The target was the small subunit of anthranilate 1,2-dioxygenase from Burkholderiaceae.

Target sequence: MNVMSRPEAQHVRGKPAVPVETRLAIIDLYNAYAEALDERRYQDWAACFTEKAVYRLTTKENHDRNLPIAIIYCDGKGMIEDRAFTTVETTIAQPRTLRHFITGISVREKTESAYEVRANFLIVQTMLDRMTEIVMSGYYVDRVVESAEQGFLFEQKIAVSDTLLYPTSVVAPV

The starting design was a 69-residue minibinder: DDDKATQLLELHTPEGNTVRVPLLIDLKEPSDTVYDVTAEDSAGRPHRVRAIVHYTAEGLAFFLDIEIV

Predicted starting complex, target first:
Amino acid sequence: MNVMSRPEAQHVRGKPAVPVETRLAIIDLYNAYAEALDERRYQDWAACFTEKAVYRLTTKENHDRNLPIAIIYCDGKGMIEDRAFTTVETTIAQPRTLRHFITGISVREKTESAYEVRANFLIVQTMLDRMTEIVMSGYYVDRVVESAEQGFLFEQKIAVSDTLLYPTSVVAPV
Amino acid sequence: DDDKATQLLELHTPEGNTVRVPLLIDLKEPSDTVYDVTAEDSAGRPHRVRAIVHYTAEGLAFFLDIEIV
């Protein structure tokens, strides 16, 4: 069969739930999302969302208990854009670099053009006079839709933080 | 009981210290609530923390603002 090169060894499992091209495009959305936040391009971050999108940050405890409380809640792109402006106004005086690591992206097709997506996140920060430290770890519970004009966008992003303690002075979107 | 939840906030001071603030949030409050508390940072310095909680018509509470005053 193969030839002068072999395919990489793979464990054969059932067929993926969505086409490879769709999964790669959704991964590109997560990459654009993380890059926008890490480079403080908050307009580009907000552009990752649909007009009616919901963005929420909550704790694992509150999420698991279905408690009706969130640390951050935005209903619609207007509030998401307002959050971006607020981030500039409430930045901690000491400058820092933030870095998102998003992994374990799991894509399922819910409807013809809407996908439920789960992913893990780790956010670290580096301030001028200290070593890099972990700010937050958790996971996303997202819904992604395909737009003919704009490609894949978040219709819902629920960030679930693993810790009971938030660095609430981290006002940047998660 | 089920109408309240403790939220433990951690805030970073400009000096790089932390303030940890337990807030007892009323989940059934029908209007915005201001929480205003004093807590010590990791270096033992007192700080005043103010948090504003907003409630949607659907009963979700979320923070409009959290700051060291």

The site centred on two stretches of target strand and loop, L67 to Y73 and L164 to S169, with R56, T59, N62, R65 and M79 nearby. The binder initially met the first stretch mainly through L60 to F63 of its fifth strand, and the second through E10 to H12 of its first. All structures and binding changes described here were computed, and none was measured.

## Candidate 1: A61Y

A61Y sent computed binding sharply down. In the binder's fifth strand, A61 had formed backbone hydrogen bonds with target P68 and A70 and packed against I69. The tyrosine variant had no reliable pose, so the cause was unclear.

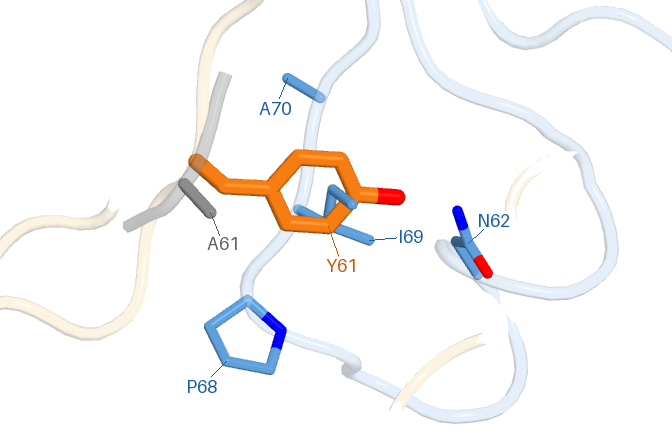
A61Y overlaid on the earlier pose near target N62, P68, I69 and A70, with the old side chain gray, the new one orange and target residues blue, as in all close-ups. Throughout, dashed lines are the polar contacts of just the one model drawn; some don't hold up in repeat predictions, and the text doesn't count them.

## Candidate 2: L8Q and G59A

Together, L8Q and G59A were expected to reduce affinity greatly. Binder L8 had only grazed target L164, and G59 had only grazed P68. The variant could not be placed with confidence, and such light contacts did not explain the loss.

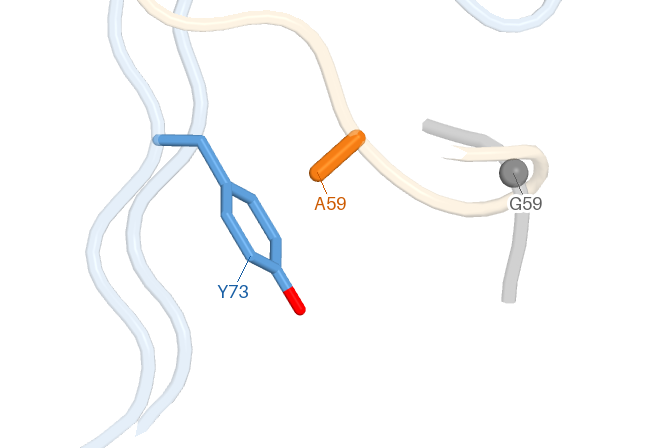
G59A overlaid on the earlier pose, with target Y73.

## Candidate 3: L9A and L11F

Computed binding went down with L9A and L11F, both in the first strand. Binder L9 had lacked a lasting target contact, while L11 had rested against target T168. One side chain shrank and the other grew, but without a dependable pose neither could be blamed.

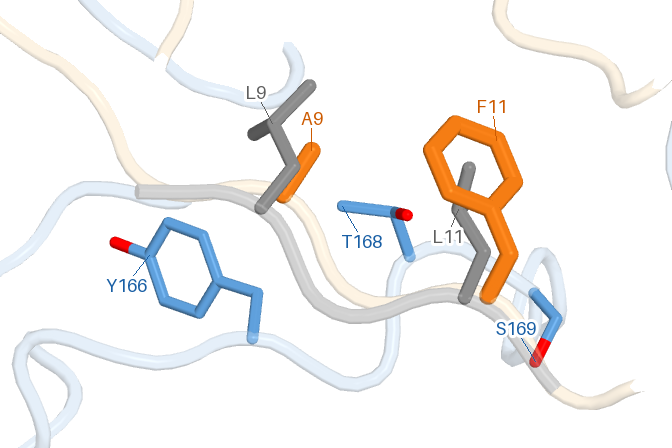
L9A and L11F overlaid on the earlier pose, near target Y166, T168 and S169.

## Candidate 4: A61T

A61T produced a large fall in computed binding. Threonine generally suits strands, yet the pairing of binder A61 with target P68 and A70 gave way to an uncertain pose. Its branching or polarity beside target I69 may have been unfavorable.

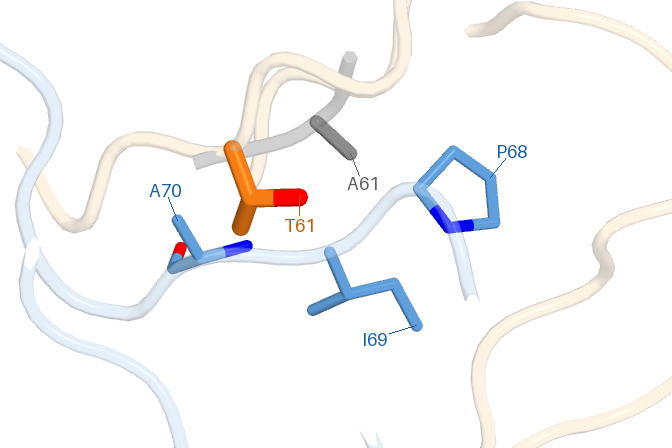
A61T with target P68, I69 and A70.

## Candidate 5: Q7Y and L9M

The pair Q7Y and L9M was expected to reduce affinity substantially. Binder Q7 had hydrogen-bonded to target N62 and packed against I69, whereas L9 had no regular partner. Losing the glutamine amide may have mattered, although no trustworthy pose emerged to check this.

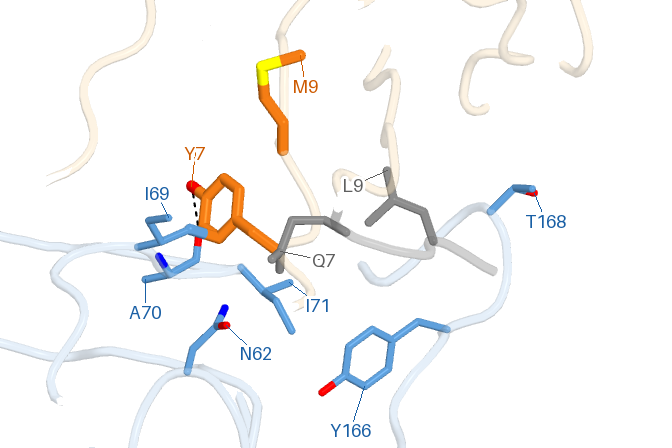
Q7Y and L9M among target N62, I69, A70, I71, Y166 and T168.

## Candidate 6: Q7A and H12Y

With Q7A and H12Y, computed binding dropped steeply. Alanine could not supply binder Q7's side-chain bond to target N62, and tyrosine put a larger ring where H12 had lain against target P167. The pose was unresolved, and either mutation could have contributed.

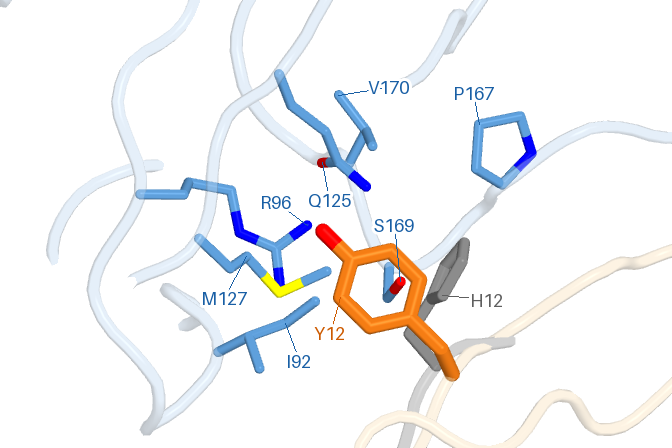
H12Y overlaid on the earlier pose, near target Q125, M127, P167 and S169.

## Candidate 7: L11R and A61N

L11R combined with A61N was expected to reduce affinity by a wide margin. Nonpolar binder side chains that had touched target T168 and I69, respectively, became charged and polar. Burying such groups can be costly, but no credible pose was available to test that explanation.

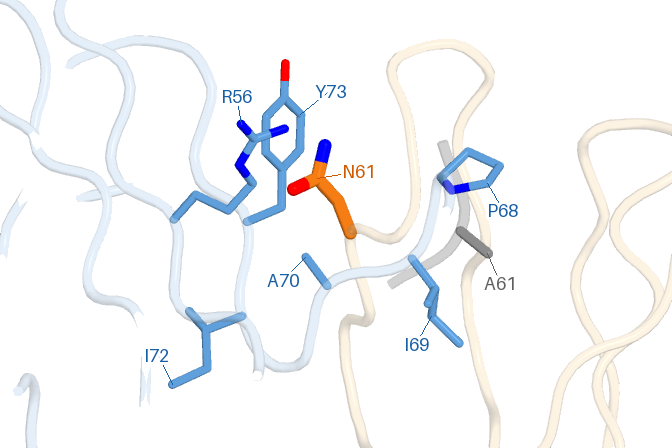
A61N overlaid on the earlier pose, near target P68, I69, A70 and Y73.

## Candidate 8: E10L and A61Y

Computed binding went far down for E10L with A61Y. Both binder positions had made backbone hydrogen bonds, E10 with target Y166 and A61 with P68 and A70. The new pose was uncertain, and since A61Y alone had behaved similarly, little could be learned about E10L.

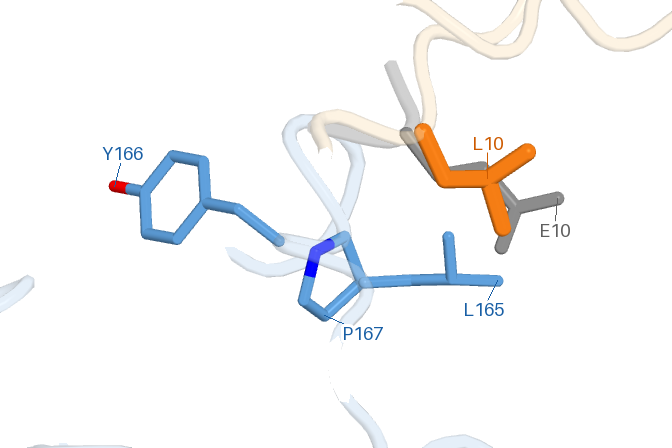
E10L beside target L165, Y166 and P167.

## Candidate 9: Q7W

Q7W on its own was expected to reduce affinity. A bulky indole replaced the flexible binder amide that had bonded to target N62, beside I69. No convincing pose resulted, though a poor fit for the ring was plausible. The starting design remained the running best.

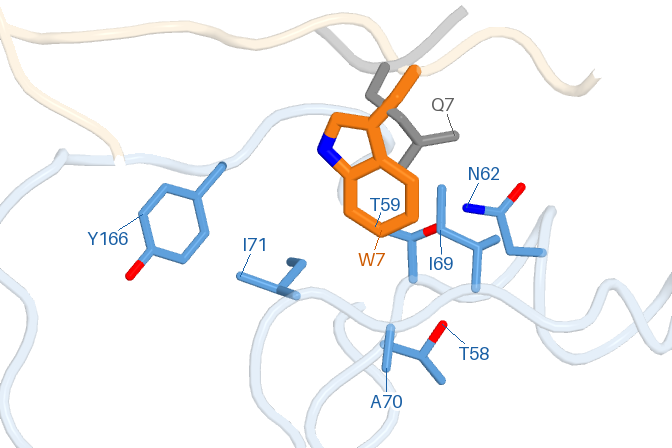
Q7W near target N62, I69, A70, I71 and Y166.

## Candidate 10: F62W and F63T

A large decline in computed binding followed F62W and F63T. Binder F62 had packed against target A70 and Y73, and F63 against I71. Enlarging one ring and removing the other might have disturbed this hydrophobic patch, but the variant had no well-defined pose.

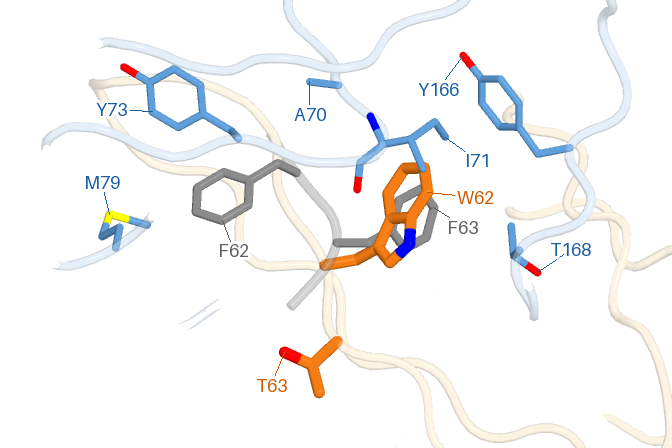
F62W and F63T overlaid on the earlier pose, near target A70, I71, Y73 and M79.

## Candidate 11: F62Y

F62Y sent computed binding up. The tyrosine kept the phenylalanine's packing against target A70 and Y73, while binder Q7 moved from target I69 to I71. The retained ring probably suited this patch, but the contacts showed no clear role for the added hydroxyl. F62Y was carried forward in the new running best.

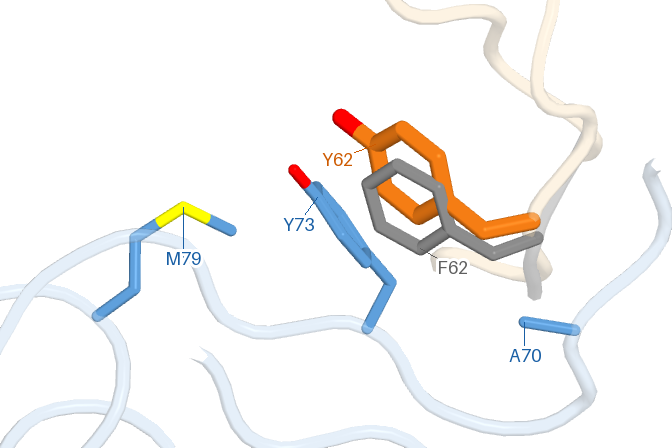
F62Y with target A70, Y73 and M79.

## Candidate 12: L11A

L11A was expected to reduce affinity relative to the new running best. There, binder L11 only brushed target Y166 and P167, and the alanine only brushed T168. Binder H12 lost its backbone hydrogen bond to target Y166, while L8 gained one and packed against target L165, and L9 met Y166. The leucine may have influenced how the strand lined up despite touching the target so little.

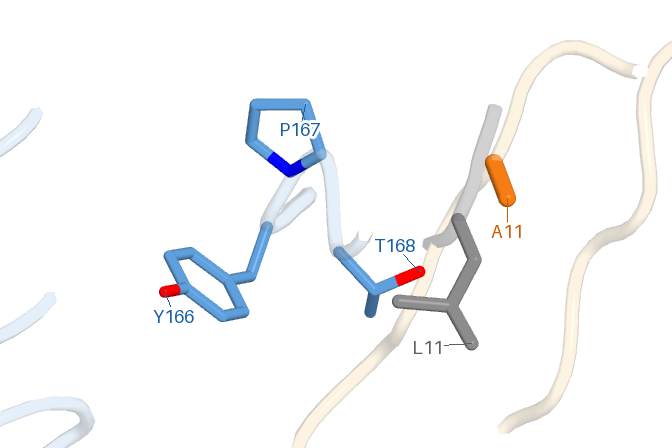
L11A beside target Y166, P167 and T168.

## Candidate 13: A5W and F63I

Computed binding went down when A5W was paired with F63I. Binder A5 had scarcely reached target L67 and I69; tryptophan packed against both, plus E61 and R65, and hydrogen-bonded to N62. Binder I63 made a backbone bond with target A70 but lacked F63's packing on I71. The binder's H12 also lost its backbone bond to target Y166, and A61 its packing on I69. These losses apparently outweighed the new contacts.

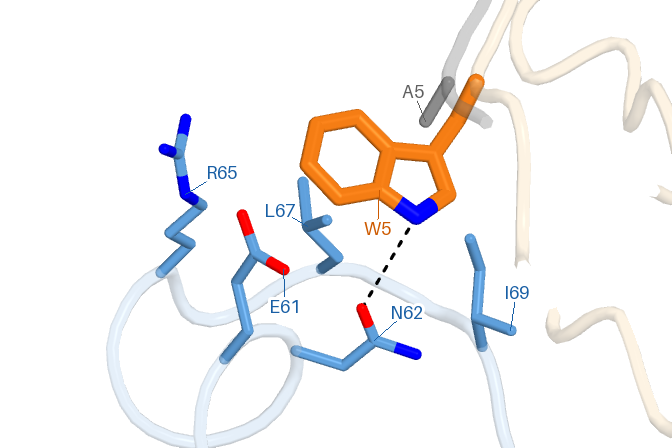
A5W among target E61, N62, R65, L67 and I69.

## Candidate 14: H12L and Y62L

H12L with Y62L was expected to reduce affinity severely. In the running best, binder H12 made backbone bonds with target Y166 and T168, and Y62 covered A70 and Y73. Losing the aromatic ring at 62 was a possible cause, but the double mutant's pose was too uncertain to say.

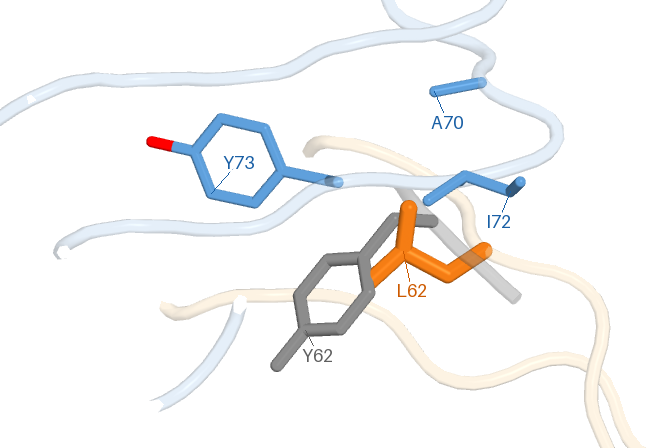
Y62L near target A70, I72 and Y73.

## Candidate 15: H12M and A61Y

With H12M and A61Y, computed binding went up. The pose shifted, and binder M12 just touched target S169, without H12's backbone bonds to Y166 and T168. Binder Y61 kept the backbone bonds to target P68 and A70 and packed against P68 as well as I69.

At the binder's N-terminus, D1 gained a backbone hydrogen bond to target R65, while D2 formed a salt bridge with R65 and packed against L67. Binder Q7, L27 and I68 lost their contacts with target N62, P68 and T168, respectively.

A61Y had lowered computed binding in the starting design, so its effect seemed to depend on H12M, F62Y or both. Neither new mutation could be credited alone, and both joined F62Y in the running best.

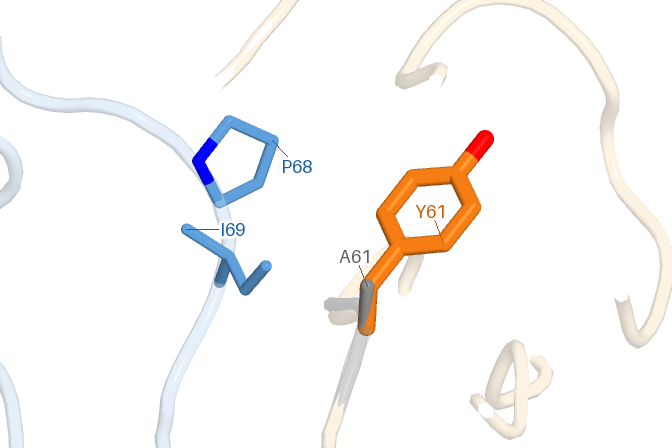
A61Y beside target P68 and I69.

## Candidate 16: Y62V

Y62V brought computed binding down sharply. Binder Y62 had packed against both target A70 and Y73, but valine reached only Y73. The pose shifted, and binder D1 and D2 lost their contacts with target R65 and L67. Binder Q7 and L27 regained target N62 and P68, and E10 made a backbone bond with L164, evidently without compensating. Valine was probably too small to stand in for the ring.

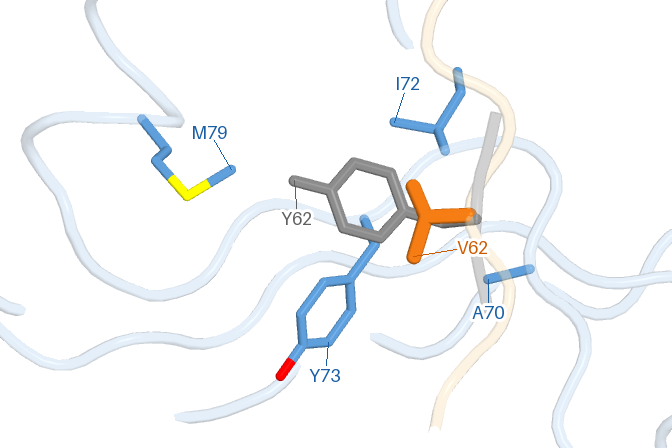
Y62V with target A70, I72, Y73 and M79.

## What the predictions favored

The overall best was candidate 15, carrying H12M, A61Y and F62Y. Its modelled interface was confident, and it was expected to enhance affinity greatly over the starting design.

Final sequence: DDDKATQLLELMTPEGNTVRVPLLIDLKEPSDTVYDVTAEDSAGRPHRVRAIVHYTAEGLYYFLDIEIV

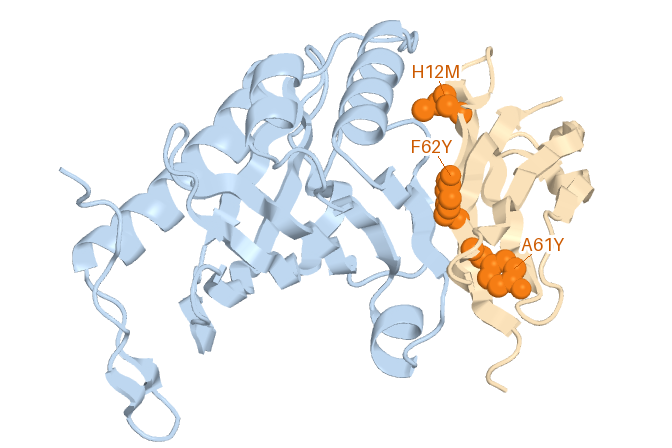
The final complex, with the target pale blue, the binder pale orange and the side chains differing from the start as orange spheres.

The predictions favored backbone pairing with both target stretches. In the final model, binder Y61 bonded to target P68 and A70, L8 to L164 and Y166, and E10 to Y166 and T168. Largely hydrophobic packing surrounded these bonds, with binder L60 on target P68, I69 and Y73, F63 on I71, and I66 on Y166 and T168. At the edge, the acidic binder D2 paired with target R65.

The clearest preference was for an aromatic ring at binder position 62, over target A70 and Y73, with tyrosine ahead of phenylalanine and far ahead of valine. Tyrosine at 61 was favored only alongside M12 and Y62. Glutamine at 7, leucine at 11 and phenylalanine at 63 appeared worth keeping, although 63 was never varied alone. The predictions argued against Q7W, L11A, A61T and Y62V in the backgrounds tested, and against gaining peripheral contacts at the expense of central packing and strand pairing.